Substitutions in a minibinder against a bacterial helix-turn-helix protein

The target is a bacterial helix-turn-helix domain-containing protein.

Target sequence: MSTTRVRIDPDDPSTLPEGRIDPARVDATTEAEIAAQEREDEEEAMQDMARYARRVRRRLGLSQTELARRIDVSHETIRNWEQGKRCPTGAARALLRVLDRAPETALRVL

Starting binder: NEMSDESLADLVMEAIEKEVKEARKEGKEDAGKEIKFLIDVMLELIKDDPELYEKFMEFLKKL

Modelled complex:
């Protein structure tokens, strides 16, 4: 007599404990978790670049508007970089490195 | 820790070349205004180094 103990019967769904592994459900959950982790990693990288861009600008002593005017890009472009809404391109990343490494020369050209 | 002018020029040339290559793959004629500023700053930075200046100018001609 096994009526006092939980027994799992694959043919009777009502005997399956809540939260037990369902192969189809696990596959969908795993794919969703991987996608979520990848999205979080991308967001972290964008936020790291955003903080870098802001730090570089502030070290130059320039507002977003002033920097935009001086390097001939839209203010919206700089704002999106610093808000992590748009990742700088390779050229824009090199630009940030130049501003970071050669600020006096960069300011003379501005 | 400070990057040399030649190392910075190499980094900038690599970035410009990559951006131009990407723009051409997308059918764009213009690689973007950031590249103009990069070029201007690099030319000013290296103007007193004739060999590096010539190297950078030759790179620009081949883009």
């Amino acid at each position: 007599m096994s009526t006092t103990r939980v027994r799992i019967d694959p043919d009777d769904p009502s005997t399956l404990p809540e939260g037990r592994i369902d192969p189809a459900r696990v596959d969908a959950t795993t794919e969703a978790e991987i996608a979520a982790q990848e999205r979080e990693d991308e967001e972290e990288a964008m936020q790291d670049m955003a903080r870098y861009a802001r730090r570089v600008r502030r070290r130059l002593g320039l507002s977003q508007t002033e920097l935009a005017r001086r390097i001939d890009v839209s203010h919206e472009t700089i704002r999106n970089w610093e808000q992590g809404k748009r990742c700088p391109t390779g050229a824009a990343r090199a630009l940030l490195r130049v501003l970071d490494r050669a600020p006096e020369t960069a300011l003379r050209v501005l | 820790n400070e990057m040399s002018d030649e190392s910075l020029a190499d980094l900038v040339m690599e970035a410009i070349e990559k951006e131009v290559k990407e723009a051409r793959k997308e059918g764009k004629e213009d690689a973007g205004k950031e590249i103009k500023f990069l070029i201007d700053v690099m030319l000013e930075l290296i103007k007193d180094d004739p060999e590096l200046y010539e190297k950078f100018m030759e790179f620009l001609k081949k883009l």

All structures and effects described here come from computation, not from experiment.

The binder is first modified by N1W+E19N+E44F, and its predicted affinity falls sharply. No reliable binding pose emerges. In the starting design, the binder's N1 grazes the target's R101, E19 rests on A91, and E44 lies against T105 while forming a salt bridge with R108. (Throughout, residues numbered 70 and above are the target's, and the rest the binder's.) Phenylalanine cannot pair with arginine as a carboxylate does, which may contribute. The starting design remains the incumbent, the best so far.

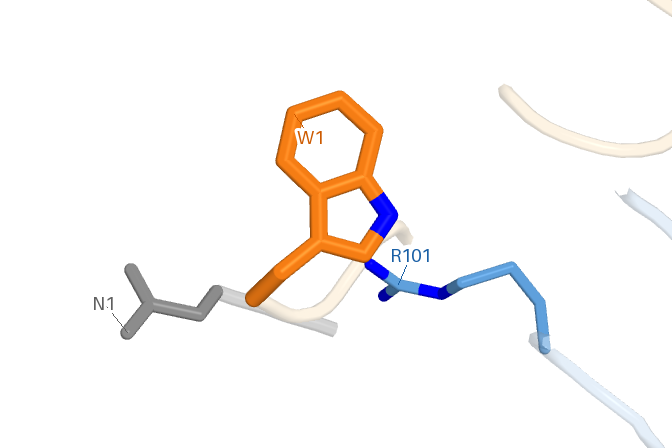
N1W overlaid on the earlier pose near R101, with the old side chain gray, the new one orange and target residues blue. In every panel, a dashed line is a polar contact in that particular model; the discussion ignores those that don't recur across predictions.

With N1M+L11W+K33D introduced, modelled affinity drops steeply, and the binder has no dependable placement. L11, on the first helix, ordinarily meets A94 and R97, while K33, on the second, lies against D72. Aspartate at 33 would put two negative charges together, a plausible liability, though the three effects cannot be separated.

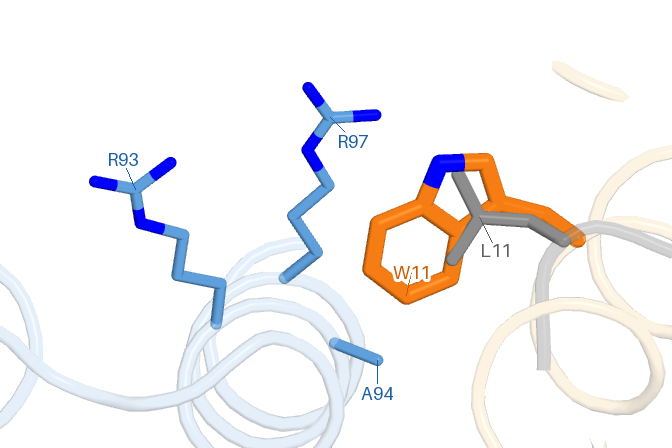
L11W overlaid on the earlier pose beside the target's R93, A94 and R97.

After E2K+E19A, the predicted interface is less stable. Alanine at 19 keeps the contact with A91, but lysine at 2 gives up a light touch on R101. Removing two acids and adding a base may suit this arginine-bearing surface poorly.

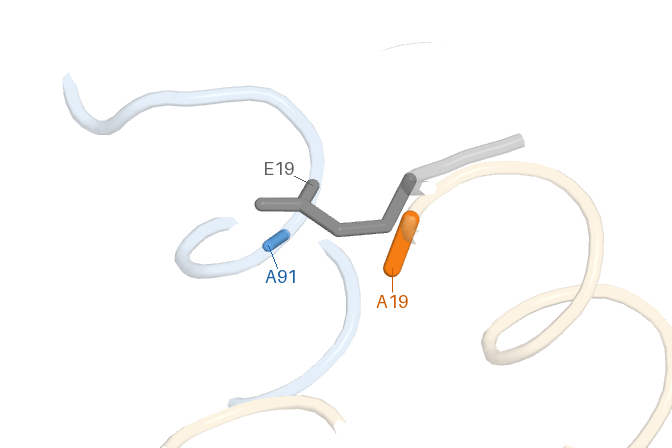
E19A beside the target's A91, with the old binder overlaid on the new pose.

For S4T+S7E, the prediction is that binding improves. Neither serine has a steady target contact. T4, just before the first helix, now brushes R101, while E7 stays clear of the target. Such small contact changes hardly explain the gain, although added negative charge could help at a distance. This mutant becomes the incumbent.

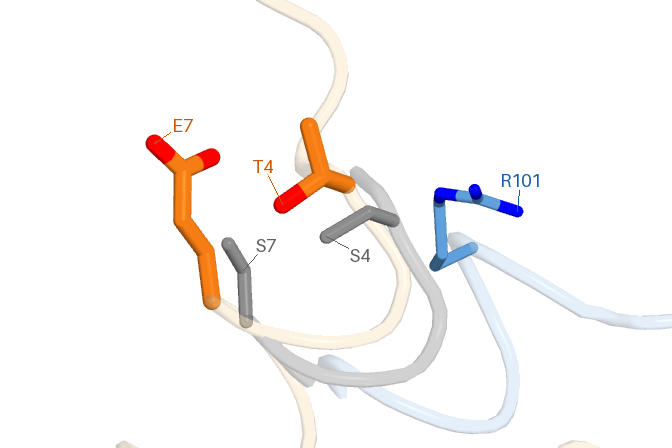
S4T and S7E, shown with the target's R101.

Through D5Y+V41R+E44Q, the binder loses much of its predicted affinity. No credible pose is found. The incumbent's D5 and E44 form salt bridges with R101 and R108, and both replacements are neutral. V41 sits among V98, A106 and V109, a nonpolar patch where a charged arginine would probably be costly to bury.

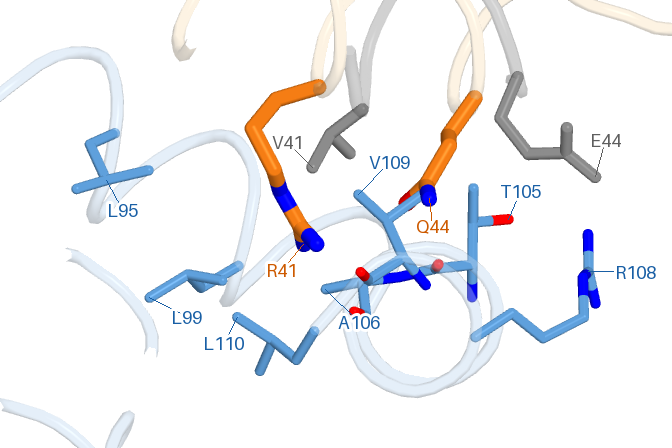
V41R and E44Q overlaid on the earlier pose, with target residues including T105, A106, R108 and V109.

With A15W+L38I in place, computed affinity is far lower, and the complex cannot be modelled with confidence. A15 lies just within reach of G90, A91 and A94, where there may be little room for tryptophan. L38 nestles against A94, L95 and V98, and isoleucine, branching nearer the backbone, could fit them differently.

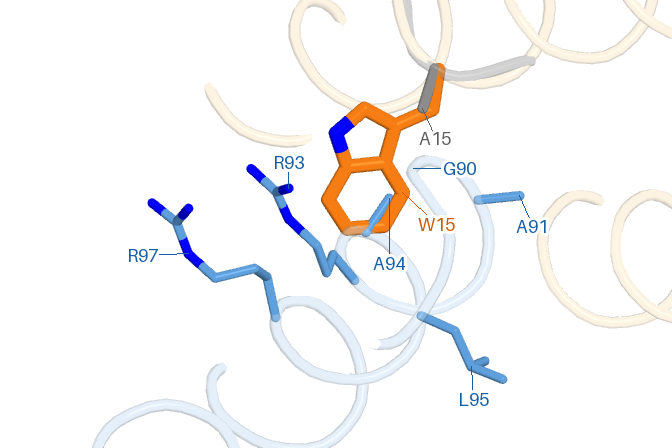
A15W overlaid on the earlier pose near the target's G90, A91 and A94.

The interface after L8Y+E44Q is predicted to be much less stable. The pose is too uncertain to yield new contacts. L8 normally fits against R97, V98 and R101, so tyrosine may crowd that site, while glutamine again removes the charge facing R108.

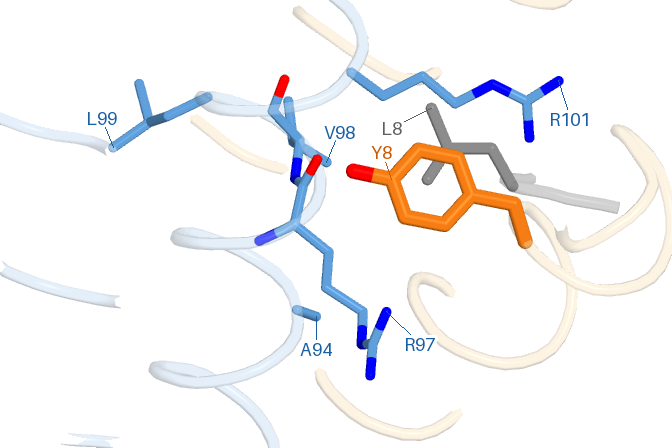
L8Y with the target's R97, V98 and R101 among the residues drawn.

In the case of L8V+E44Q, modelled binding worsens greatly. Here a pose does form. The shorter V8 only skims V98 and A102, and Q44 loses T105 and the R108 salt bridge, keeping a faint contact with V109. E34 trades V73 for A91, and V41 leaves A106. Both substituted sites appear to loosen, so neither alone can be blamed.

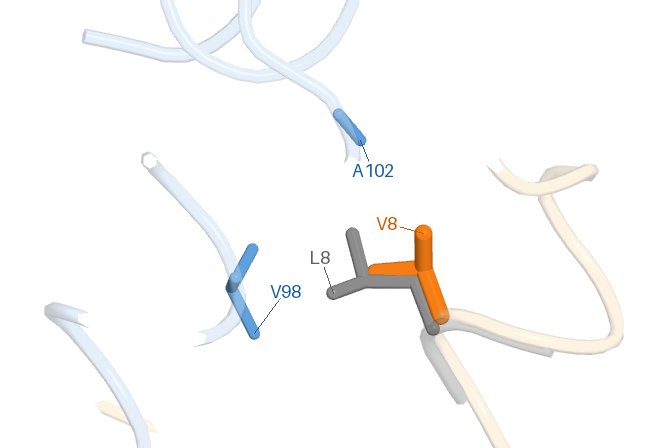
L8V near the target's V98 and A102, with the old binder overlaid on the new pose.

The binder is next altered by D5T+F37E, and its expected affinity plunges. No trustworthy pose remains. Threonine forfeits the salt bridge to R101. F37 covers I71, L95, L99, V109 and L110, and glutamate would bring a negative charge to this greasy cluster, close to the acidic D72.

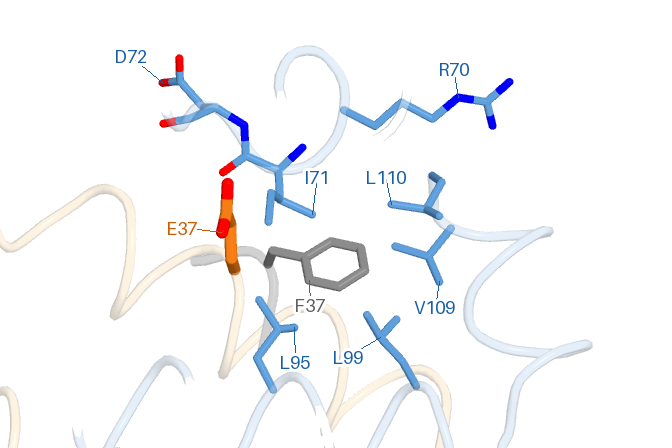
F37E overlaid on the earlier pose, with target residues including I71, D72, L95 and L110.

Once D5W+D40L+E44D is introduced, predicted affinity falls a long way, with no convincing arrangement of the two chains. Tryptophan removes the charge paired with R101, and leucine replaces an aspartate that only grazes V109. D44 stays acidic but is one carbon shorter, so it might struggle to reach R108.

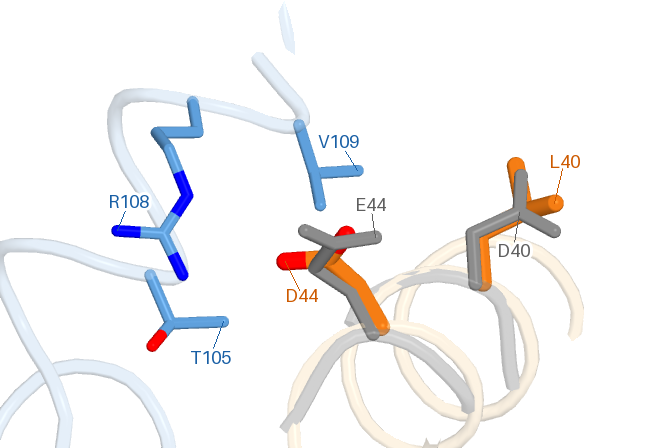
E44D and D40L overlaid on the earlier pose beside the target's T105, R108 and V109.

After V12L+E19W+V41M, the modelled interface is far less stable. Yet each larger side chain gains contact: L12 presses on V98, W19 reaches L95 and hydrogen bonds to the A91 backbone, and M41 adds T105. The binder shifts, however, losing both the D5 salt bridge and the M3 backbone hydrogen bond to R101. The extra bulk seems to win local packing at the expense of the overall fit.

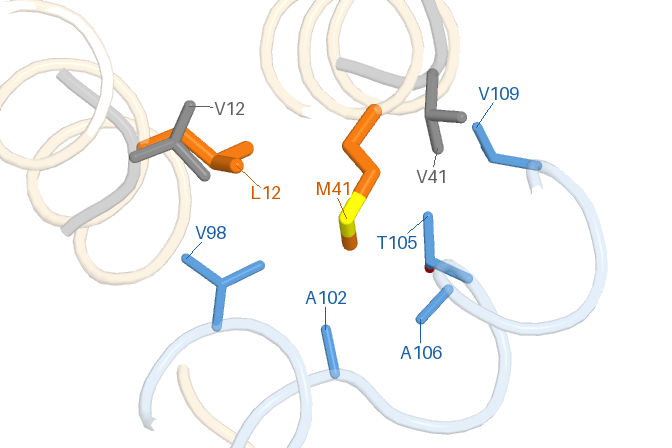
V41M and V12L near the target's V98, T105, A106 and V109, with the old binder overlaid on the new pose.

For L8W+L11W+V41I, binding is predicted to worsen. W8 keeps V98 and R101 but loses R97, which W11 picks up alongside A94. I41 retains the partners of valine. Elsewhere E19 and E34 gain contacts around G90 to A92, while E34 leaves V73 and F37 leaves L99 and V109. That loss of hydrophobic packing may outweigh the gains.

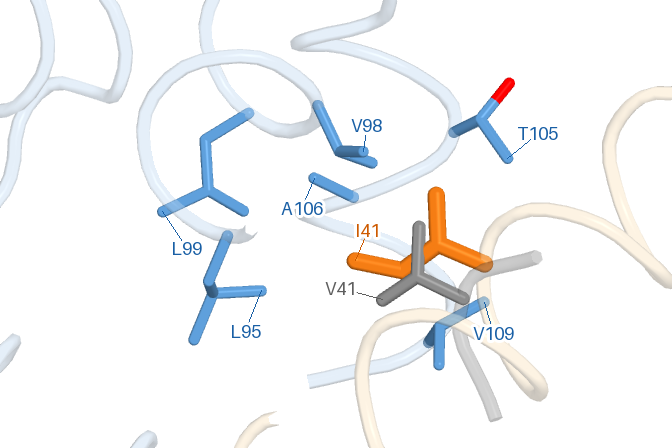
V41I among target residues including V98, A106 and V109.

When the binder is modified by E2V+L38M, its predicted affinity holds about steady. V2 gives up contact with R101, while the flexible, nonpolar M38 keeps A94, L95 and V98 and adds A91. Either both substitutions are tolerated or their effects offset each other. The incumbent is retained.

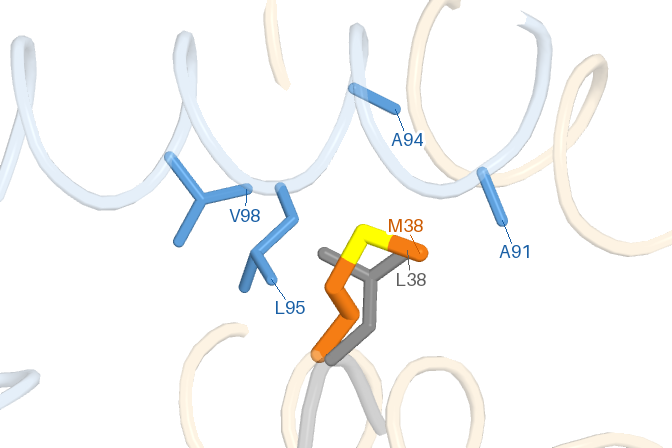
L38M against the target's A91, A94, L95 and V98.

With I35V+F37K introduced, computed affinity rises. V35 grazes A91 just as isoleucine does. K37 gives up L99 and V109 but still lies along I71, L95 and L110, and it adds a hydrogen bond to the R70 backbone. Unlike glutamate, lysine offers a long hydrocarbon stem ending in a hydrogen bond donor, which may suit the rim of this cluster. E34 also gains A92 and V41 gains L110, although L38 loses V98. Both substitutions pass into the new incumbent.

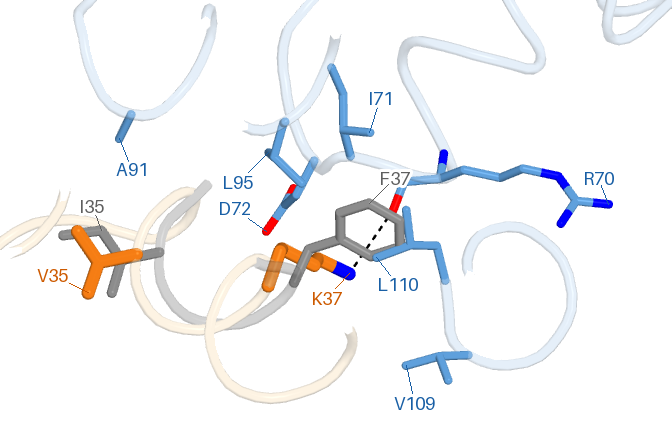
F37K and I35V, with target residues including R70, I71, A91, L95 and L110.

The interface after L11Y+E34T+M42Y is predicted to be more stable. Y11 keeps A94 and R97, T34 keeps A91 and A92 while losing L95, and Y42 only brushes V98, as methionine does. Meanwhile L8 loses V98, L45 loses T105, and K47 approaches the like-charged R108. These contacts do not explain the improvement, though exchanging a glutamate for threonine beside nonpolar residues could help. The triple mutant takes over as incumbent.

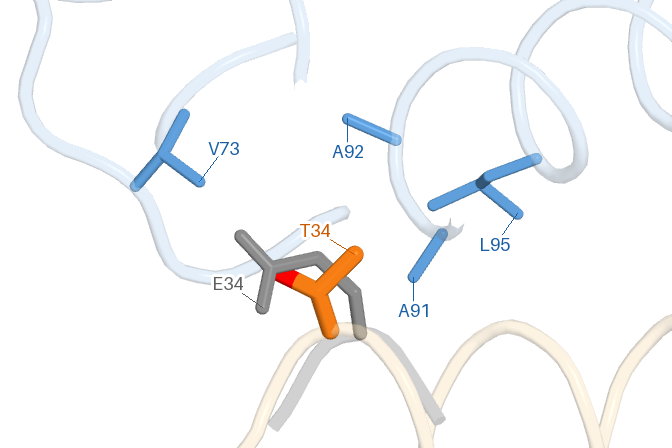
E34T beside the target's V73, A91, A92 and L95.

As for V41L+L45I, modelled binding holds at about the same level. L41 exchanges V109 and L110 for L99 and T105, keeping V98 and A106. I45 adds V98 and T105 to its contact with A102, while K37 loses L110. Nonpolar packing appears to be redistributed without net benefit, and the incumbent stands.

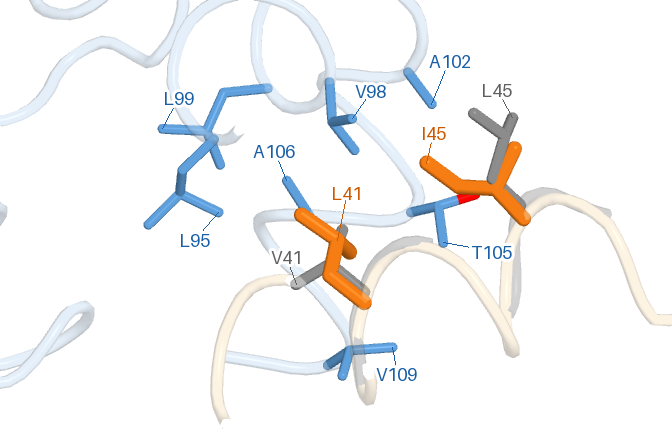
V41L and L45I among target residues including V98, L99, A102, T105 and A106.

Through Y11G+L38R, the binder suffers a severe fall in predicted affinity. No reliable pose is obtained. Glycine removes the side chain covering A94 and R97 and tends to weaken a helix. Arginine brings charge to where L38 meets A94, L95 and V98. Either could undermine the interface.

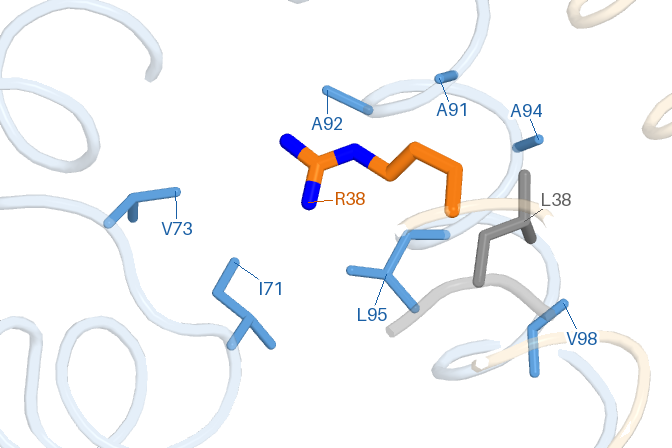
L38R with target residues including A94, L95 and V98.

The best design overall is the last incumbent, which carries S4T+S7E+L11Y+E34T+I35V+F37K+M42Y. It has a confidently modelled interface and is predicted to bind far better than the starting design.

Final binder: NEMTDEELADYVMEAIEKEVKEARKEGKEDAGKTVKKLIDVYLELIKDDPELYEKFMEFLKKL

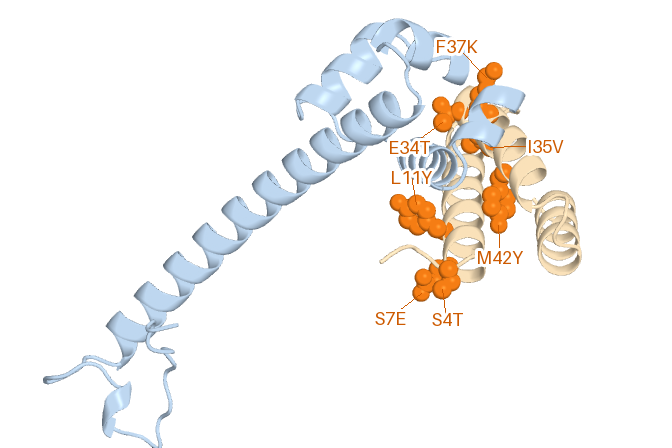
The final complex, with the target pale blue, the binder pale orange and the side chains that differ from the start as orange spheres.

The predictions favor a nonpolar center on the binder's second helix, with leucine or methionine at 38 against A94, L95 and V98, and valine or leucine at 41 against V98 and A106. L45 extends this packing to A102. On the first helix, they favor leucine at 8, tyrosine or leucine at 11 over A94 and R97, and a small residue at 15 beside G90.

Around that center, they favor complementary polar groups: D5 and the M3 backbone with R101, E44 with R108, K33 with D72, and lysine at 37 running along I71 to the R70 backbone, with threonine at 34 resting on A91 and A92. Every mutant that replaces D5 or E44 is predicted to fare far worse. The other features to avoid appear to be arginine at 38 or 41, an acid at 33 or 37, glycine at 11, and bulk that displaces the binder. Because no substitution is tested alone, each of these preferences is an inference from combinations.